The binding site on this DUF2948 family protein poses a mixed chemical problem. Aliphatic and aromatic side chains, spread over helices and strands, lie among aspartates and glutamates, so a binder has to cover nonpolar surface while accommodating the charges beside it. The starting design is a 92-residue minibinder that meets the site with its second and third helices.

Target sequence: MTKGLKLKAQDKDDLTIISAYLQDAITIVADFNFNPNTRIFATMLNRYLWEEHKNSTNKDGKRSCQRIRTGFHFENIIRVSSYNFSHKDKQRVLELLVIDTKVLVNGNVAIDFIFAGDEVIRLEAELIEASMQDIGKPYPAACHPKHKVLDNLTE

Starting binder: NFFEDLFRDLERMDFDVDSRESRERALEEFREIQRKYLFEFIREGYRRYGESSRFYRLLRRLYRYFLAFFRAIREGRDLRETLRRIREEYDQ

The two are predicted to dock like this:
């Protein structure tokens, strides 16, 4: 009985919960989209399934490591900025560490997606309004991400 | 207890984060600790409390400590001082 998570956030505390469930989530640059006319920032991530804890994992001495595809979007986004990577690098893999917020001098909220390679995507919003929803079924995944940045994909 | 075990593992980290290389190594070590305790918290916390307000309140507290330590590593701050502040907040 695997119903995916569906979470909404209307403030910083709600977003902290989403950030915890999205720790180690993997995406690519190409999966980010911002429509300035609708003010919607959207992405698709492959989140690690932290809530799964079947006893078979403990019985075998092996961890059960799974991921699930997750849609995540924010409304009321005024501006999107990126740091330490190029939007043209469409196939760049990003691994989410944390979503952090701060109040800007103008009273707006900055929502920072901070990734393992020191990449940052900053959303500026007048208020927090976000939705996260799992899509499809969980699938097996490596228990910890690959570390070597120098391993290039050939072909 | 869960939080005392977390603080003990954090105390064992190499607190020298003066260079980019040392901060990257500290961050990777911290991420292994994060994964361990987040997994343990969600597994045991869900079993004990379900999807209750207490479960989410405790998860938020855990993640605030993670965020404080993460920021300290990334900014090259004094990690011993950061852990001391986190421990003091927890004890209150």
């Amino acid at each position: 009985m695997t119903k995916g998570l569906k979470l909404k956030a209307q403030d910083k505390d709600d977003l902290t919960i989403i950030s915890a469930y999205l720790q180690d989530a993997i995406t690519i640059v190409a999966d980010f989209n911002f429509n300035p006319n609708t003010r919607i920032f959207a992405t698709m991530l492959n989140r690690y399934l932290w809530e799964e804890h079947k006893n078979s994992t403990n019985k075998d001495g092996k961890r059960s490591c799974q991921r699930i595809r997750t849609g995540f979007h924010f409304e009321n986004i005024i501006r999107v900025s990126s740091y330490n990577f190029s939007h043209k690098d469409k196939q760049r893999v990003l691994e989410l560490l944390v979503i952090d917020t701060k109040v800007l001098v103008n009273g707006n909220v900055a929502i920072d997606f901070i990734f393992a390679g020191d990449e940052v995507i900053r959303l500026e919003a007048e208020l927090i309004e976000a939705s996260m929803q799992d899509i499809g079924k969980p699938y097996p995944a490596a228990c910890h991400p690959k570390h070597k940045v120098l391993d290039n994909l050939t072909e | 207890n869960f939080f005392e075990d977390l603080f003990r593992d954090l105390e064992r980290m190499d607190f020298d984060v003066d260079s980019r290389e040392s901060r990257e190594r500290a961050l990777e070590e911290f991420r292994e600790i994060q994964r361990k305790y987040l997994f343990e918290f969600i597994r045991e916390g869900y079993r004990r409390y379900g999807e209750s307000s207490r479960f989410y309140r405790l998860l938020r507290r855990l993640y605030r400590y993670f965020l404080a330590f993460f920021r300290a590593i990334r900014e090259g701050r004094d990690l011993r001082e950061t852990l001391r502040r986190i421990r003091e907040e927890y004890d209150q």

All structures and binding outcomes here are computed predictions, not measurements. Each round makes one replacement in the template, meaning the best design so far, and is judged against it.

## Round 1: L67F

Binder L67, in helix 3, rests against target D100. Once L67F is introduced, the design becomes a weaker binder in the prediction, and leucine stays. The ring contacts target V98 instead, and binder Y63 loses its hydrogen bond to the backbone of target L97. The extra bulk may disturb packing one helical turn away.

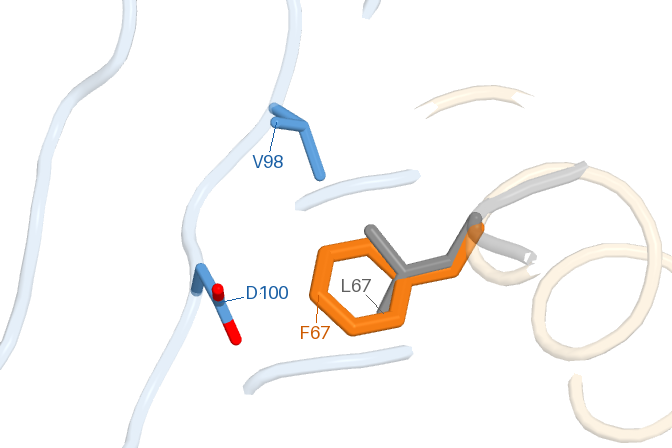
L67F is shown with the old side chain in gray, the new one in orange, and target V98 and D100 in blue. Each close-up shows one of several predicted models, with close polar atoms joined by dashes; the text goes by what most predictions agree on, which may be fewer bonds.

## Round 2: L59M

Binder L59, also in helix 3, lies on target I17 and A20. The binder with L59M is expected to bind more avidly than the template, and takes its place. Methionine keeps both contacts and adds target Y21, while binder F39 picks up target H53 and K54. The longer, flexible chain probably covers this nonpolar patch more fully.

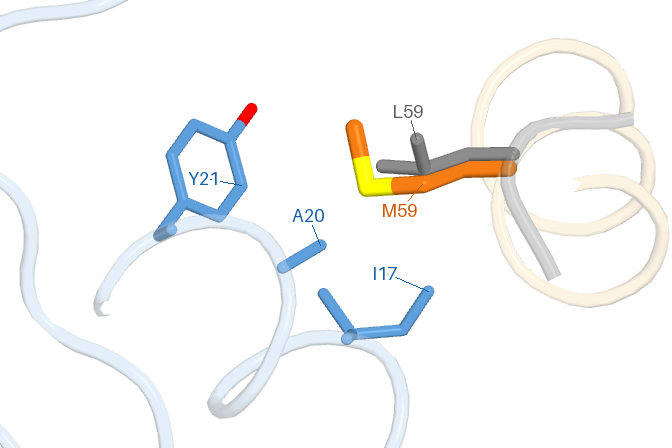
L59M is shown with target I17, A20 and Y21.

## Round 3: Q34L

In helix 2, binder Q34 both touches and hydrogen bonds to target Q23. Q34L appears detrimental to predicted binding and is dropped. Leucine still touches that glutamine but cannot hydrogen bond, and, among other small rearrangements, binder R35 and L38 lose contact with target W50. Either loss could contribute.

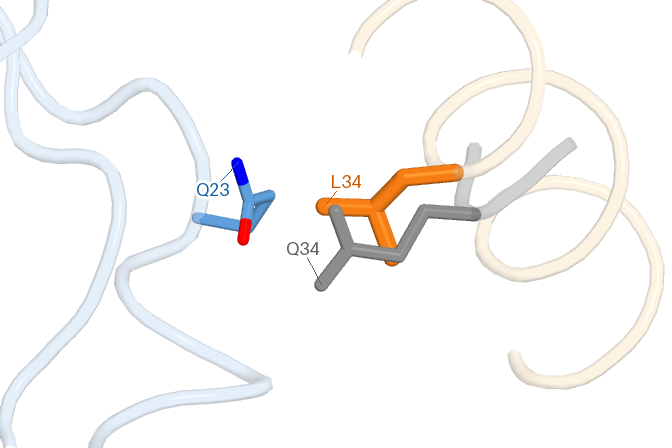
Q34L is shown beside target Q23.

## Round 4: Y56R

Binder Y56, in helix 3, covers target I17. With Y56R in place, the binder is predicted to hold the target more loosely, so tyrosine remains. Arginine only grazes that isoleucine, suggesting that a slender, charged chain shields it less well than an aromatic ring.

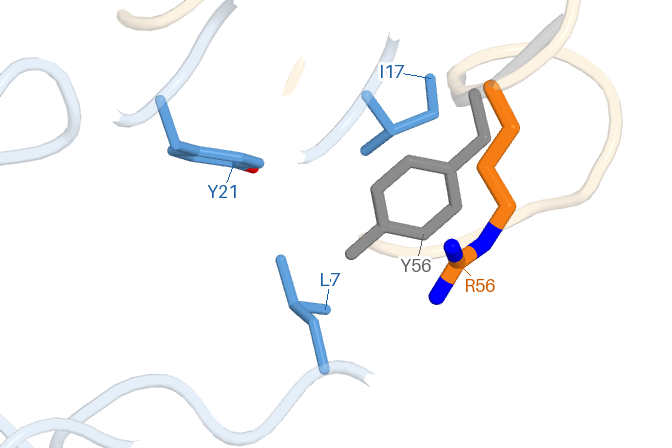
Y56R is shown with target L7, I17 and Y21.

## Round 5: R31H

Binder R31, in helix 2, forms salt bridges with target D24 and E95 and leans on target L97. As far as modelled binding goes, R31H is strongly detrimental, and it is discarded. Histidine still touches target L97 and hydrogen bonds to target D24, but both salt bridges vanish. It is probably too short, and too seldom charged, to serve the acidic pair.

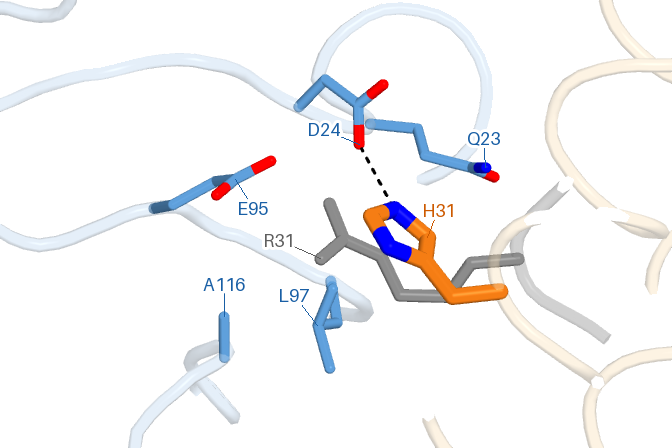
R31H is shown with target Q23, D24, E95, L97 and A116.

## Round 6: I42F

Binder I42, farther along helix 2, contacts target W50 and E51. Once I42F is introduced, the design becomes a tighter binder in the prediction, and F42 joins M59 in the template. Phenylalanine retains both contacts and extends to target Y21. Spanning the target's two aromatic residues is the likely benefit.

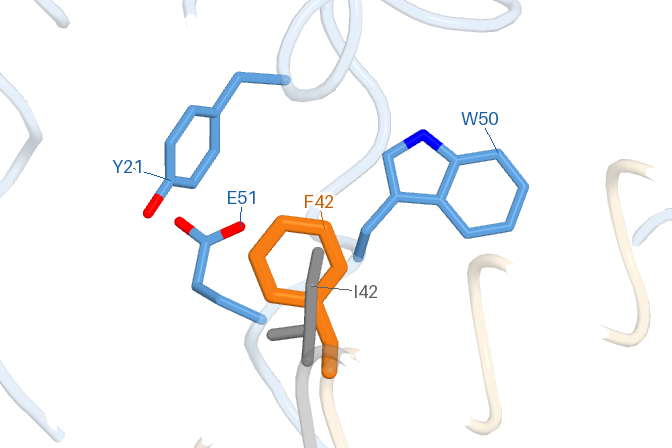
I42F is shown with target Y21, W50 and E51.

## Round 7: L67K

L67K puts a positive charge where binder L67 meets target D100. This binder is expected to bind far less avidly than the template, which keeps its leucine. Lysine forms a salt bridge with target D100, hydrogen bonds to target T16 and touches target V98, yet the binder shifts on the site and its R74 leaves target I114. The new polar contacts may come at the expense of the overall fit.

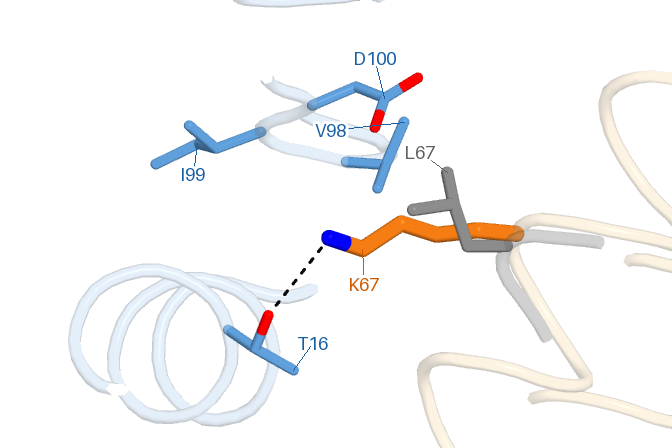
L67K is shown with target T16, V98, I99 and D100.

## Round 8: F42Y

F42Y adds a hydroxyl to the binder ring that touches target Y21, W50 and E51. The replacement appears highly detrimental to predicted binding and is not kept. Tyrosine has the same partners, so the contacts do not explain the drop. One possibility is that the hydroxyl is partly buried without a hydrogen bond to compensate.

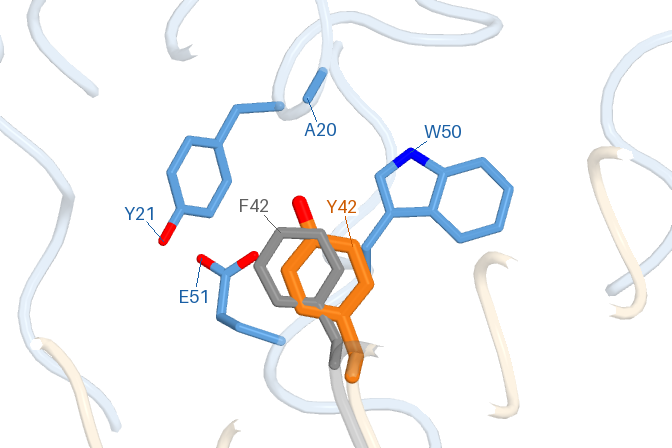
F42Y is shown with target A20, Y21, W50 and E51.

## Round 9: R47E

Binder R47, in helix 2, makes no consistent contact with the target. With R47E in place, the binder is predicted to bind about as before, and the template is unchanged. Glutamate finds no lasting partner either, which probably explains why the charge reversal is tolerated, although binder F39 loses contact with target W50.

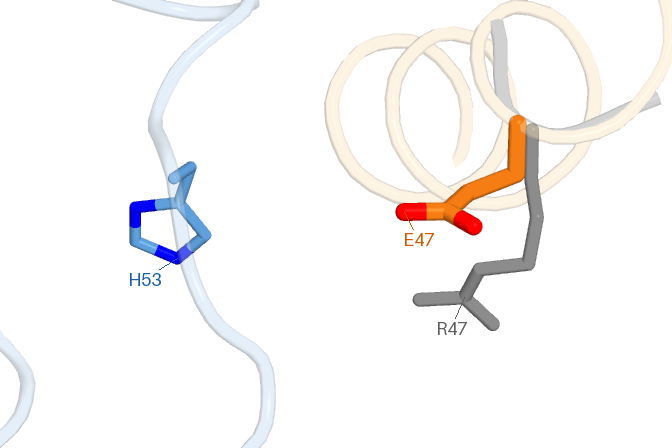
R47E is shown with target H53.

## Round 10: Y63L

In the current template, binder Y63 in helix 3 sits on target T16 and A20 and hydrogen bonds to target Q23. For computed binding, Y63L is detrimental, and it is set aside. Leucine preserves the packing but gives up the hydrogen bond, and its short, branched chain seems to offer nothing in return.

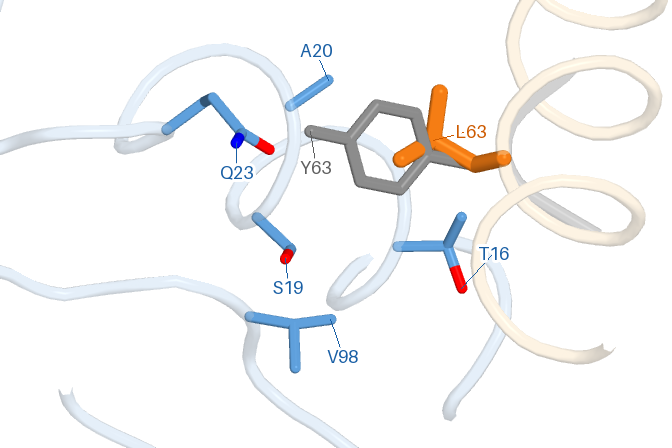
Y63L is shown with target T16, S19, A20, Q23 and V98.

## Round 11: R74F

Binder R74, in helix 3, lies against target I114 and forms a salt bridge with target D118. Once R74F is introduced, predicted binding is neither appreciably tighter nor weaker, so arginine stays. Phenylalanine keeps the isoleucine contact without the salt bridge. That charge pair may be worth little, or nonpolar packing may offset its loss.

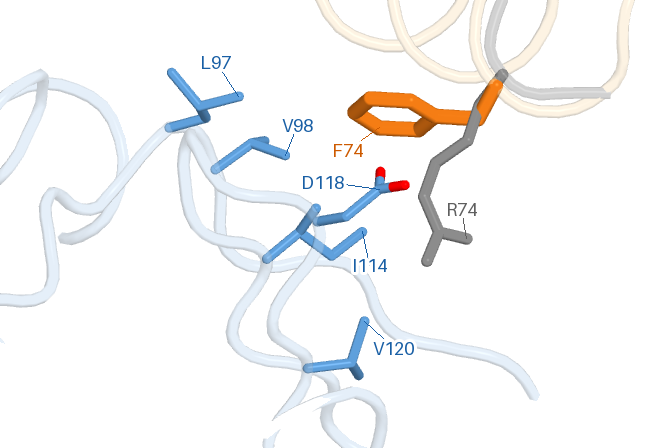
R74F is shown with target L97, V98, I114, D118 and V120.

## Round 12: F42L

F42L removes the binder's ring from its place against target Y21, W50 and E51. This binder is expected to bind about as avidly as the template, which retains phenylalanine. Leucine reaches the same residues, including the target Y21 that the original isoleucine misses. A nonpolar shape with that reach seems to matter more than aromaticity.

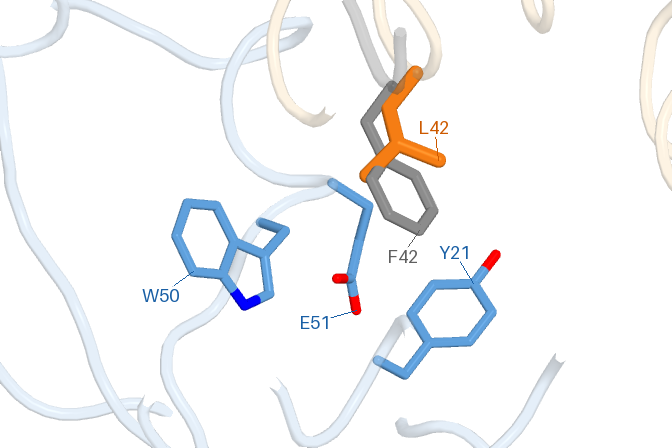
F42L is shown with target Y21, W50 and E51.

## Round 13: R43W

Binder R43, in helix 2, only brushes target H53. R43W appears severely detrimental to modelled binding and is rejected. Tryptophan settles against target K54, and the binder moves on the site. A bulky ring at this edge may be incompatible with the seating that suits the rest of the interface.

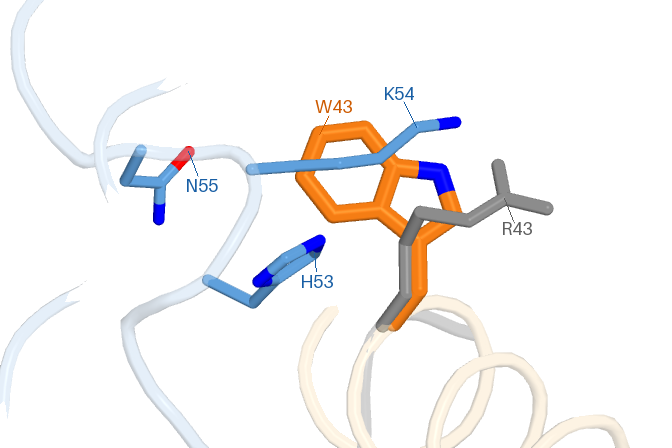
R43W is shown with target H53, K54 and N55.

## Round 14: L38E

Binder L38, in helix 2, nestles against target Q23 and W50. With L38E in place, the binder is predicted to bind much more loosely, and leucine is retained. The variant cannot be placed reliably on the target, so its contacts are unknown. Burying a carboxylate beside a tryptophan, on an already acidic surface, is likely to be costly.

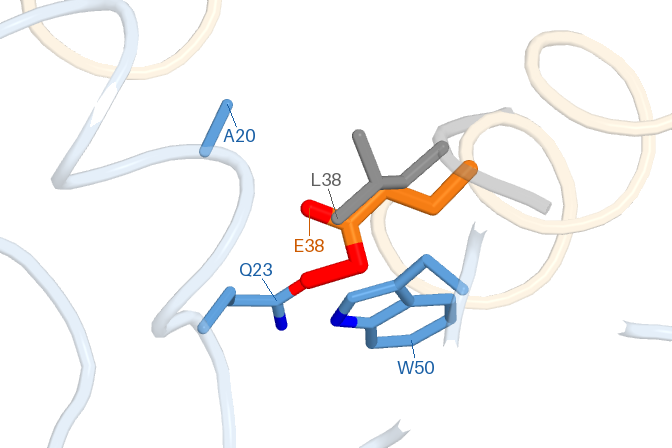
L38E is shown with target A20, Q23 and W50.

## Round 15: Y63M

Y63M replaces the binder tyrosine that touches target T16 and A20 and hydrogen bonds to target Q23. As far as predicted binding goes, it is highly beneficial, and it enters the template. Methionine lies across target T16, S19 and A20, while binder Q34 regains its packing against target Q23. Leucine also forfeits the hydrogen bond yet fares worse than tyrosine, so the gain probably comes from an unbranched chain following the target helix more closely.

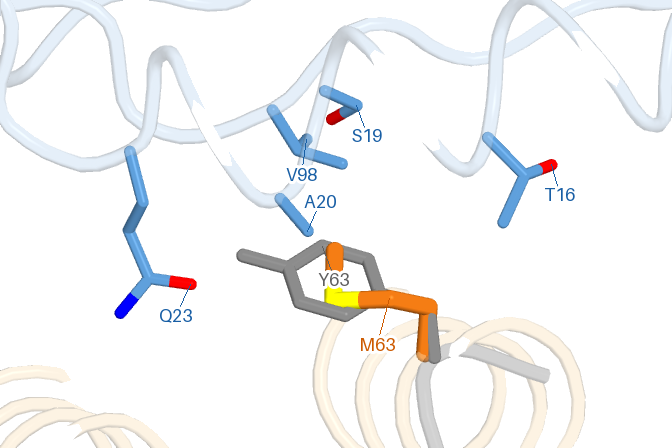
Y63M is shown with target T16, S19, A20, Q23 and V98.

## The resulting design

The best design overall carries L59M, I42F and Y63M. It has a confidently modelled interface and is predicted to bind far better than the starting design.

Final binder: NFFEDLFRDLERMDFDVDSRESRERALEEFREIQRKYLFEFFREGYRRYGESSRFYRLMRRLMRYFLAFFRAIREGRDLRETLRRIREEYDQ

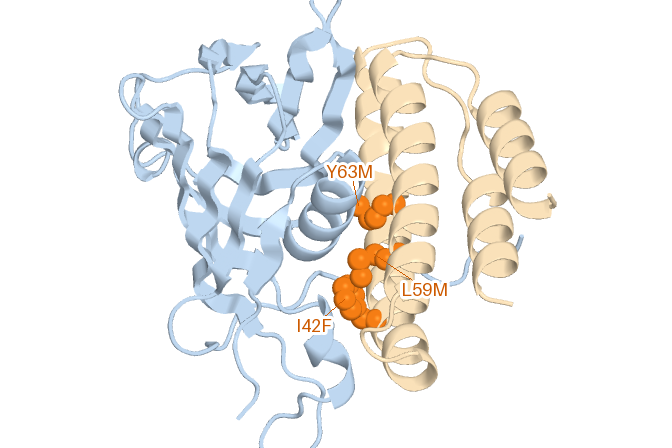
The final complex is shown with the target in pale blue, the binder in pale orange and the side chains that differ from the start as orange spheres.

## What this target wants

The predictions favor a nonpolar center with closely matched shapes. On binder helix 3, that means methionines at 59 and 63, together covering target T16, I17, S19, A20 and Y21, flanked by tyrosine at 56 and leucine at 67. On helix 2, it means leucine at 38 against target W50, and phenylalanine or leucine at 42 to span target Y21 and W50.

Around that center, they favor arginine at binder position 31 for target D24 and E95, and glutamine over leucine at 34. Binder positions 47 and 74 tolerate the replacements tried. Binder R35, F39, R60, F70 and R71 also contact the target, but their importance is untested.

The predictions argue most strongly against losing the binder's salt bridges at 31, or introducing a negative charge at 38, a tyrosine hydroxyl at 42, tryptophan at 43 or lysine at 67. They favor extending nonpolar contact while the binder stays seated, and disfavor new contacts, even a salt bridge, that come with a shift in its position.